The starting design is an antibody Fv that sits against the flagellar protein FlgN from Acetobacter, its heavy chain (HC) lying across a helical surface and its light chain (LC) mainly along an adjoining loop. All structures and binding effects described here are computed predictions, not measurements.

Target sequence: MSAALSKQEGLILRSFQKVCRVLEKENDFLAELKFQKITDLLPSKQKEIAALEAALVERAKMLAASGQEHTPLPPDVEKAAQDFKAMIATNQVRLQQAIETQNSVIQLILEAAQESVTGYAASGHYVQDHRAQGAMTLRSDV

Starting design, numbered sequentially along each chain: VH: QVQLVESGPGRVKPSQTLSLTCTVSGDFGFYGGVSYNWIRQPAGKELEWIGRIYSPEVTSYNPSLKSRVTISVDRSKNEFSLTLNSVTAADTAVYFCGRWNELFGEYYWGQGTLVTVSS VL: AIQMTQSPSTLSASVGDRVTITCRASQDVYKNLAWYQQKPGKAPKLLIYDATRLQSGVPTRFSGSGSGTEFTLTISSLQPDDFASYYCQQKYSAYTFGRGTKVEIK

Folding the sequences together gives this model.
């Protein structure tokens, strides 16, 4: 298991880094209220989150097949995971703040966003093909 | 926040099948090392991990129960379920469901539901 | 399966006491060890994960130490809220729990 597991953990590391780059862009756009750029970023965000999820599930499959339920991640991967967790926390805060000030536009963007690997999905929904959606409601993970 | 509520019969006869459902409110997904778990605790005894589901196709079970256990998910209802076949009095316990993310140290537990196996 | 031997099974203590609970694994589990607190009728509450890391929101009087096969949970100064049962859990393979330590008022 060790060689195959180590290779998979390398893929996970790269995937965390890719998602973090996308989230960093989104967080910057949110701070600058550049909503069209957030919308343009959505396909990349969805792709990279899906790739990360798939990579983590594959590692879980490897561990389950060997009878191991949990094996500590290498330090570099664990650091990348903690960096990702921090980035998601910032993303959730900025999305919530934007909802409170520009609810109708942000609600559409949140409805288009995909679920995150940290359970961020409720605050990150985003709709790619936005039509008028009647009364807009504030959505929040709280 | 994520909340979990177990539901199912409080009593099951020996040799029958125990079925429980956990309803998850809030975020229900399979990302970032999230797994959905079943744990049980006989009265006055230690907790026993039954198994978990990482995705619709990936499960892991306690070897002592593996031959009798199935864990499944219904994403449309935000539910995951436990099936335990051929129960005996030894299966009497409080059953808990859990949503755990060990990568980030996040653990949500249900309140538990008592299941009694008796004729 | 990996057996977890937890001691003592019952411990009588007073508020302010230093409490130490130990857990031994039947094989190397590295740092894959968690500690839980459970009060009657309630779900367990995670205190320590990865043997030594304090869970968010848990008071700093709780600490964990050890690796491999021997682990310790310490409460530096017991408070009234700390009278409960405590369980260790190995997370290396098939997750097994210790039999518990009931901390009772003296």
């Amino acid at each position: 298991m060790s060689a195959a597991l180590s290779k998979q953990e390398g893929l996970i590391l790269r995937s965390f880094q890719k998602v973090c780059r996308v989230l960093e862009k989104e967080n910057d756009f949110l701070a600058e209220l550049k909503f069209q750029k957030i919308t343009d970023l959505l396909p990349s965000k969805q792709k990279e989150i899906a790739a990360l999820e798939a990579a983590l599930v594959e590692r879980a499959k490897m561990l389950a097949a060997s009878g191991q339920e949990h094996t500590p991640l290498p330090p570099d991967v664990e650091k990348a995971a903690q960096d990702f967790k921090a980035m998601i926390a910032t993303n959730q805060v900025r999305l919530q703040q934007a909802i409170e000030t520009q609810n109708s536009v942000i609600q559409l963007i949140l409805e288009a966003a995909q679920e995150s690997v940290t359970g961020y999905a409720a605050s990150g929904h985003y709709v790619q093909d936005h039509r008028a959606q009647g009364a807009m409601t504030l959505r929040s993970d709280v | 926040q994520v909340q979990l509520v177990e539901s199912g019969p409080g009593r099951v006869k020996p040799s029958q099948t125990l079925s429980l459902t956990c309803t998850v409110s809030g975020d229900f997904g399979f990302y970032g090392g999230v797994s959905y778990n079943w744990i049980r605790q006989p009265a006055g005894k230690e907790l026993e991990w039954i198994g978990r589901i990482y995705s619709p196709e990936v499960t892991s079970y306690n070897p002592s129960l593996k031959s009798r256990v199935t864990i499944s998910v219904d994403r449309s209802k935000n539910e995951f379920s436990l099936t335990l076949n051929s129960v005996t009095a030894a299966d009497t316990a409080v059953y808990f469901c859990g949503r755990w993310n060990e990568l980030f140290g996040e653990y949500y537990w249900g309140q538990g539901t008592l299941v009694t196996v008796s004729s | 399966a990996i057996q977890m031997t937890q001691s003592p099974s019952t411990l009588s203590a007073s508020v302010g006491d230093r409490v130490t609970i130990t857990c031994r694994a039947s094989q190397d589990v590295y740092k894959n060890l968690a500690w839980y607190q459970q009060k009657p009728g309630k779900a367990p509450k995670l205190l320590i994960y990865d043997a030594t890391r304090l869970q968010s929101g848990v008071p700093t009087r709780f600490s964990g130490s050890g690796s491999g096969t021997e682990f310790t949970l310490t409460i530096s100064s017991l408070q009234p809220d700390d009278f409960a049962s405590y369980y260790c859990q190995q997370k290396y393979s098939a997750y097994t729990f210790g039999r518990g330590t009931k901390v009772e008022i003296k």

HC Leu103 and Phe104, in CDR-H3, together rest on target Leu73, Ala81, Phe84 and Lys85. In the target loop, Glu69 forms a salt bridge with HC Arg52 and a hydrogen bond with HC Ser60, while CDR-L3 bonds to the backbone of Gly67, Glu69 and His70. Each variant is built on and compared with the best design so far, called the baseline.

HC R99E + F104H gives a far worse predicted binder. Histidine is smaller and more polar than the phenylalanine that lies against target Ala81, Phe84 and Lys85, and R99E reverses a charge at a position with no stable target contact. The variant cannot be placed reliably, so its contacts offer no explanation.

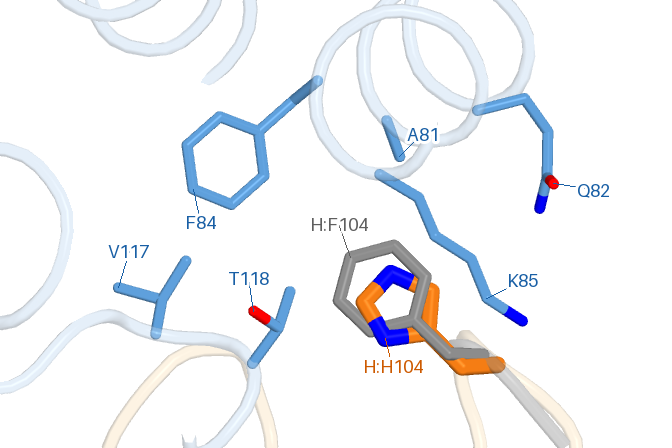
HC F104H, overlaid on the earlier pose near target Ala81, Phe84 and Lys85, with the old side chain gray, the new one orange and target residues blue. Only one of the repeated predictions is pictured each time, with dashes for its possible hydrogen bonds; only those that persist from model to model count as bonds in the text.

The modelled interface of HC F28S + F30N + G105H is likely far better than that of the baseline. HC His105 rests against target Glu78 and hydrogen-bonds to it, where glycine offered no side chain. HC Ser28 and Asn30 make little or no contact, but nearby Tyr31 gains packing against target Phe84 and Ile88. Either region could account for the gain, and all three changes are carried forward.

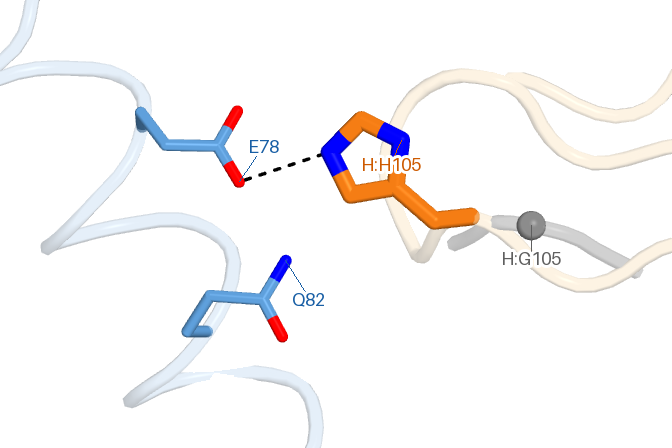
HC G105H beside target Glu78 and Gln82.

Scoring LC N32S + Y95W suggests essentially unchanged binding. LC Ser32 trades packing against target His70 for a hydrogen bond to its backbone, and Trp95 lies against target Glu69 as the tyrosine did. Neither change is kept.

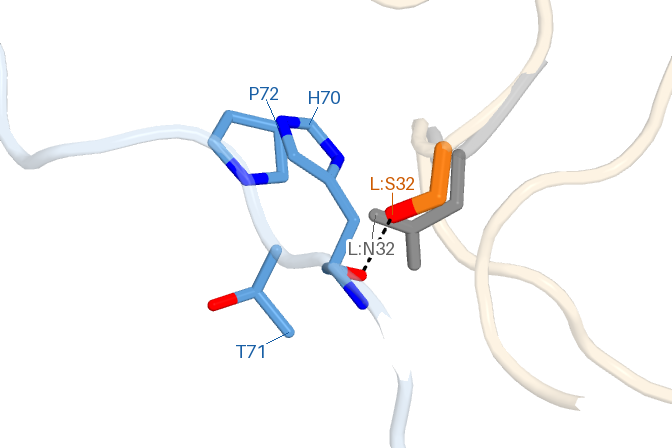
LC N32S beside target His70, Thr71 and Pro72.

With HC N30Q + L103G and LC N32Y in place, predicted binding falls sharply. Glycine removes the leucine side chain that fits against target Phe16, Leu56 and Ala81 in the baseline, plausibly a hydrophobic anchor. The antibody adopts a different pose, in which LC Tyr32 meets target Lys37 and Asp40 instead of His70.

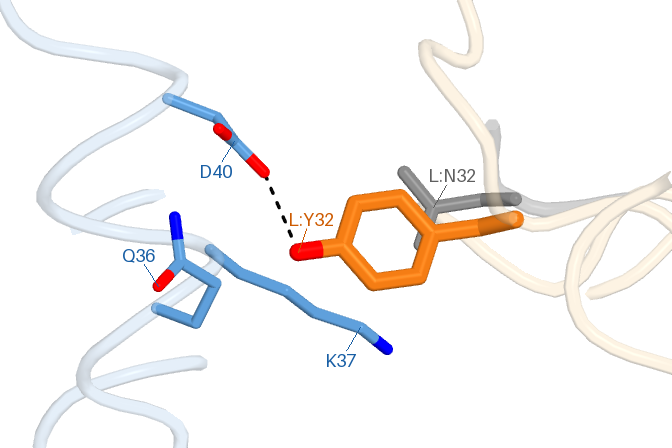
LC N32Y near target Gln36, Lys37 and Asp40, with the earlier binder overlaid on the variant's pose.

HC S55G with LC K91S gives a better predicted binder. HC position 55 remains peripheral, and LC Ser91 keeps the lysine's packing and backbone hydrogen bond with target His70. The new hydrogen bonds arise elsewhere, from HC Ser28 to target Gln92 and from HC Glu102 to target His70, so the benefit may be indirect. This variant becomes the baseline.

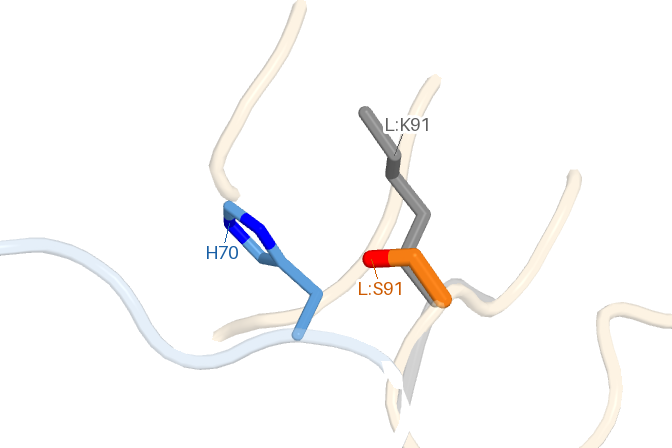
LC K91S beside target His70.

For LC N32T + Y92F, the computed interface is likely on a par with the baseline. LC Thr32 adds contact with target Pro72, while Phe92 preserves both the packing against target Gln68 and the backbone bond to Glu69. The tyrosine hydroxyl appears dispensable, and the baseline stands.

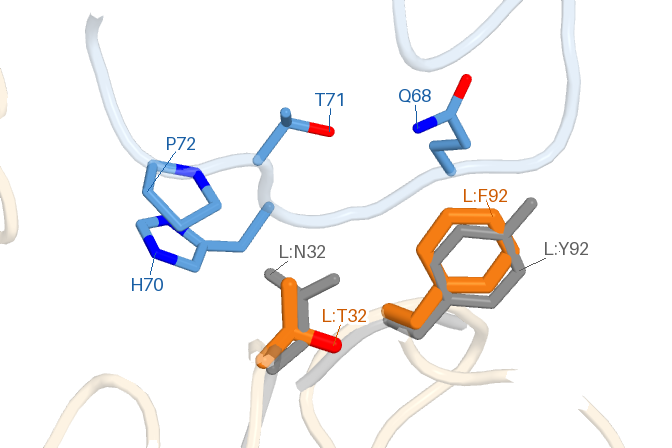
LC N32T + Y92F around target Gln68, His70 and Pro72.

Scoring HC G32F + F104Y with LC D50T suggests binding much as before. HC Phe32 reaches target Leu52, Glu53, Leu56 and Phe84, a surface that glycine hardly engages, and HC Tyr104 bonds to the backbone of target Ala81. However, LC Thr50 gives up the aspartate's contacts with target His70 and Pro72, and HC Tyr31 leaves target Ile49 and Phe84. Gains and losses may cancel, and none of the changes is retained.

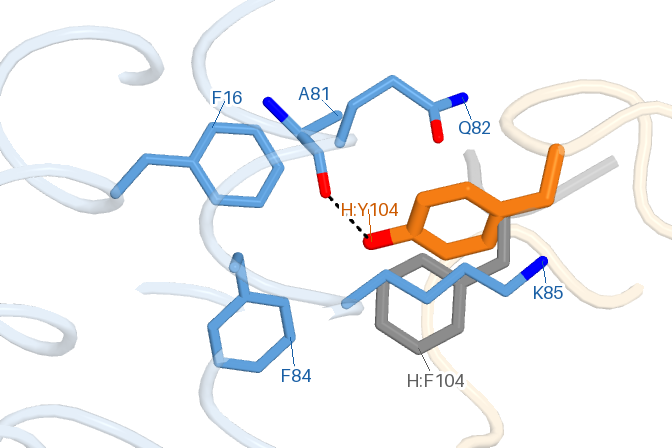
HC F104Y among target Ala81, Gln82, Phe84 and Lys85.

With HC R52Y and LC N32T in place, expected binding stays level. HC Tyr52 replaces the salt bridge to target Glu69 with a hydrogen bond and packing, and the backbone of LC Ala94 adds another bond to that glutamate. LC Thr32 still meets target His70. Neutral donors can apparently stand in for the charge here, though the baseline is unchanged.

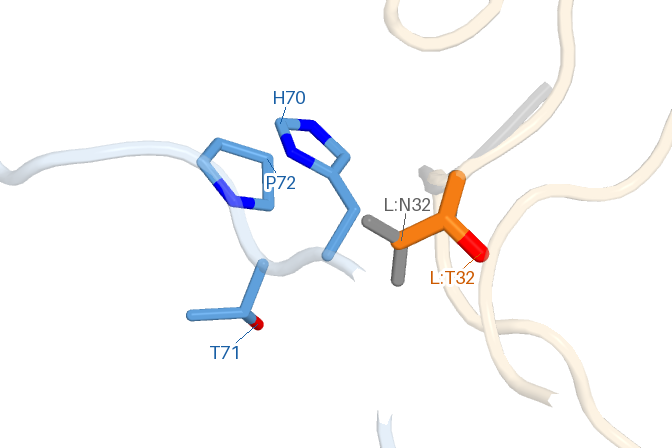
LC N32T beside target His70, Thr71 and Pro72.

HC S28V + Y36F with LC S91Y makes a worse binder in the model. HC Val28, which has no hydroxyl, loses the serine's hydrogen bonds to target Gln92, and LC Tyr91 touches target His70 without the backbone bond. HC position 36 has no lasting target contact in either form, so the lost bonds are the more evident explanation.

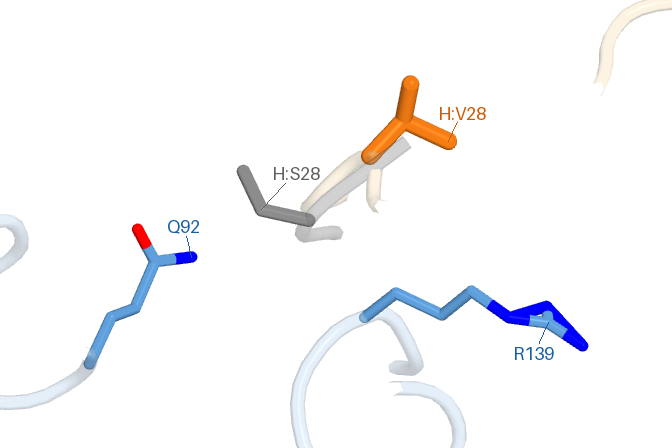
HC S28V with target Gln92 and Arg139.

The predicted interface of HC Y31F with LC S91N + A94Y is likely worse than that of the baseline. HC Phe31 still sits on target Ile49, Phe84 and Ile88, but the tyrosine's hydrogen bond to Gln92 disappears, as does that of HC Ser28. LC Asn91 loses the backbone bond to target His70, and LC Tyr94 only grazes Glu69. The same two polar sites thus suffer as in the preceding variant.

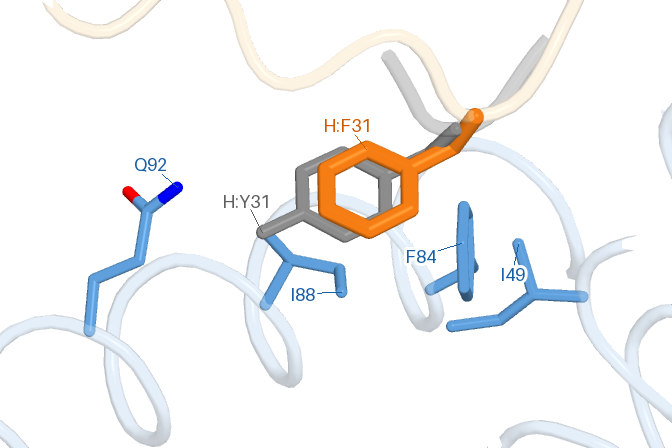
HC Y31F among target Ile49, Phe84, Ile88 and Gln92.

Scoring HC L103K with LC Y92S suggests far poorer binding. HC Lys103 makes none of the leucine's contacts, probably because a charged side chain suits the nonpolar patch of target Phe16, Leu56 and Ala81 badly. The antibody settles differently, with LC Ser92 bonding to the target backbone at Leu33, Phe35 and Gln36 instead of Glu69.

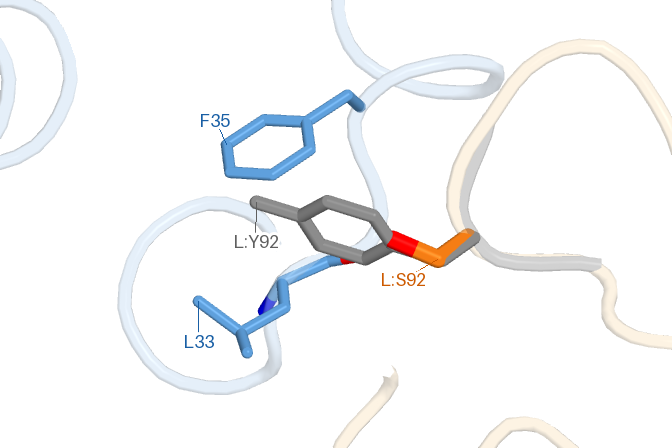
LC Y92S near target Leu33 and Phe35, with the earlier binder overlaid on the variant's pose.

With LC N32K + S91Y in place, modelled binding falls. LC Lys32 contacts target Pro72 instead of His70, and LC Tyr91 again lacks the backbone bond to His70. HC Glu102 also releases that histidine, and HC Arg52 loses its salt bridge to target Glu69, which points to a looser hold on the loop as a whole.

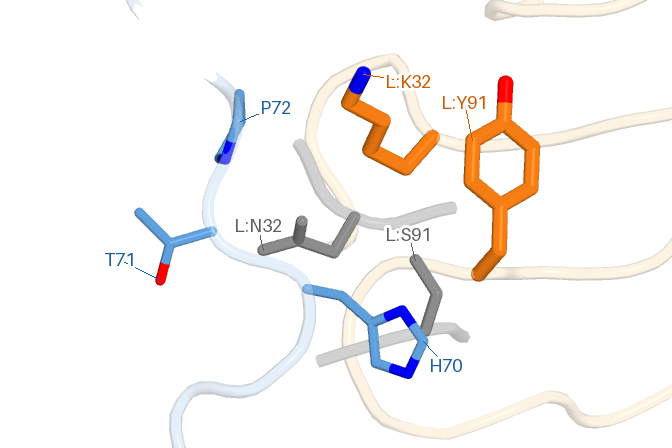
LC N32K + S91Y beside target His70, Thr71 and Pro72.

HC R52H + F104E yields a far worse predicted binder. The variant gives up both the salt bridge to target Glu69 and the aromatic packing against Phe84 and Lys85, and takes another pose with HC His52 at target Asp40. Since tyrosine is tolerated at both positions, the exchange of a ring for a carboxylate at HC 104 is a plausible cause, although neither change is tested alone.

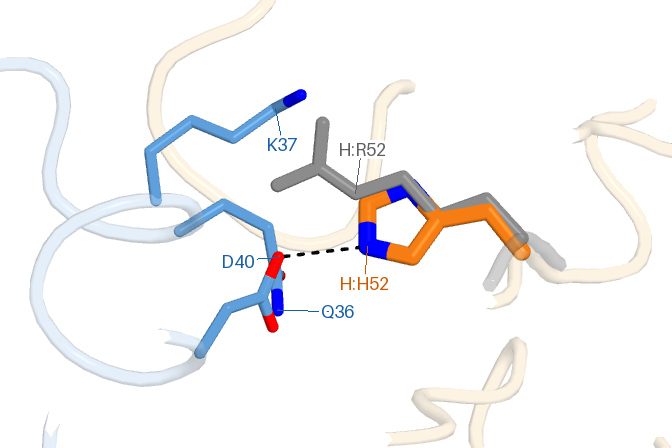
HC R52H near target Gln36, Lys37 and Asp40, with the earlier binder overlaid on the variant's pose.

For HC E57D + S60N, the computed interface is likely far worse than the baseline's. HC Glu57 lies against target Val57 and forms a salt bridge with Lys61, which aspartate, one methylene shorter, scarcely reaches. HC Asn60 touches target Glu69 without the serine's hydrogen bond, and the salt bridge from HC Arg52 is lost too. These polar contacts seem to depend on reach and geometry as well as on chemical class.

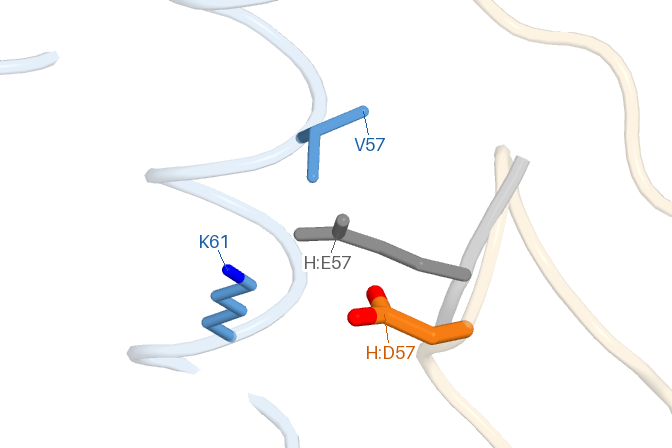
HC E57D beside target Val57 and Lys61.

Scoring HC H105T with LC N32Y suggests poorer binding. The shorter HC Thr105 no longer engages target Glu78, and neighbouring HC Glu106 loses its salt bridge to target Lys85. LC Tyr32 covers target His70 and Pro72, but LC Asp50 loses contact with both, perhaps crowded out by the ring.

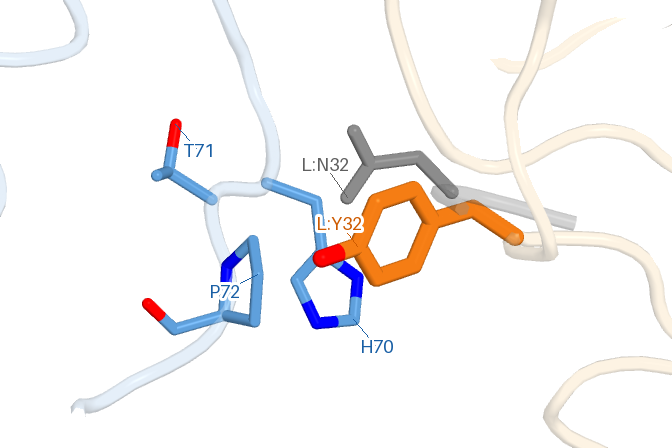
LC N32Y beside target His70, Thr71 and Pro72.

With HC G32I and LC N32Q in place, predicted binding rises. HC Ile32 lodges against target Ile49, Leu52, Glu53 and Phe84, adding nonpolar bulk where glycine had none. LC Gln32 bonds to the backbone of target His70 and touches His70 and Pro72 without displacing LC Asp50. Either change may supply the gain, and both enter the baseline.

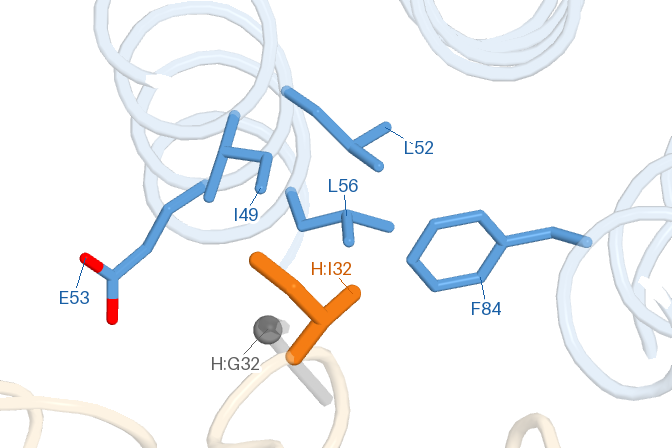
HC G32I among target Ile49, Leu52, Glu53, Leu56 and Phe84.

LC Q32K + D50F + A94E gives a worse binder in the model. LC Lys32 and Phe50 lose their predecessors' hydrogen bonds to target His70 and nearly all contact with Pro72. Although LC Glu94 gains a backbone bond to His70, the pose shifts, and HC Arg52 and Glu102 lose their bonds to the target loop. The baseline stands.

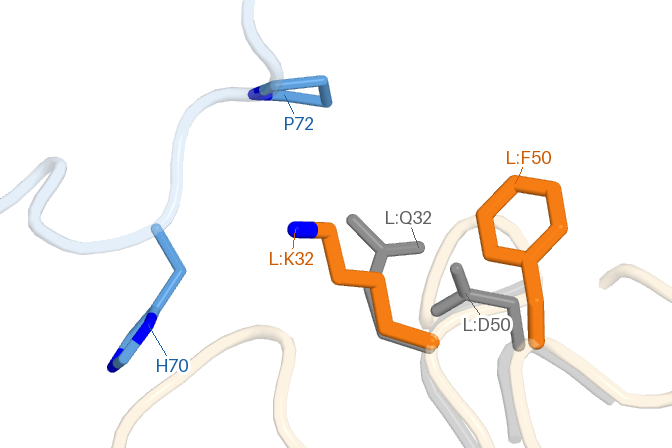
LC Q32K + D50F near target His70 and Pro72, with the earlier binder overlaid on the variant's pose.

The best design overall carries HC F28S + F30N + G32I + S55G + G105H and LC N32Q + K91S. It is predicted to bind far better than the starting design, and its interface is modelled with confidence.

Final design: VH: QVQLVESGPGRVKPSQTLSLTCTVSGDSGNYIGVSYNWIRQPAGKELEWIGRIYGPEVTSYNPSLKSRVTISVDRSKNEFSLTLNSVTAADTAVYFCGRWNELFHEYYWGQGTLVTVSS VL: AIQMTQSPSTLSASVGDRVTITCRASQDVYKQLAWYQQKPGKAPKLLIYDATRLQSGVPTRFSGSGSGTEFTLTISSLQPDDFASYYCQQSYSAYTFGRGTKVEIK

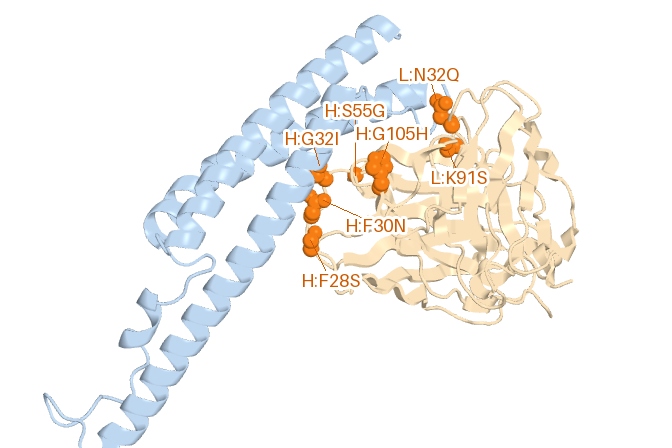
The final complex, with the target pale blue, the binder pale orange and side chains that differ from the start as orange spheres.

On the target helices, the predictions favor a hydrophobic centre: leucine at HC 103 against Phe16 and Ala81, phenylalanine or tyrosine at HC 104 near Phe84 and Lys85, and isoleucine at HC 32, beside HC Tyr31, against Ile49 and Leu52. Around it they favor polar side chains of suitable reach, with HC Ser28, Glu57, His105 and Glu106 meeting target Gln92, Lys61, Glu78 and Lys85, respectively.

On the target loop, they favor hydrogen-bond donors for Glu69 (arginine or tyrosine at HC 52, serine at HC 60) and polar partners for His70 (HC Glu102, LC Gln32 and LC Asp50). Serine at LC 91 and an aromatic residue at LC 92 preserve the backbone pairing with this loop. The poorer variants include those with glycine or lysine at HC 103, histidine or glutamate at HC 104, a shortened acid at HC 57, tyrosine or asparagine at LC 91, and tyrosine or lysine at LC 32. Because every variant combines changes, each of these preferences is an inference from the series.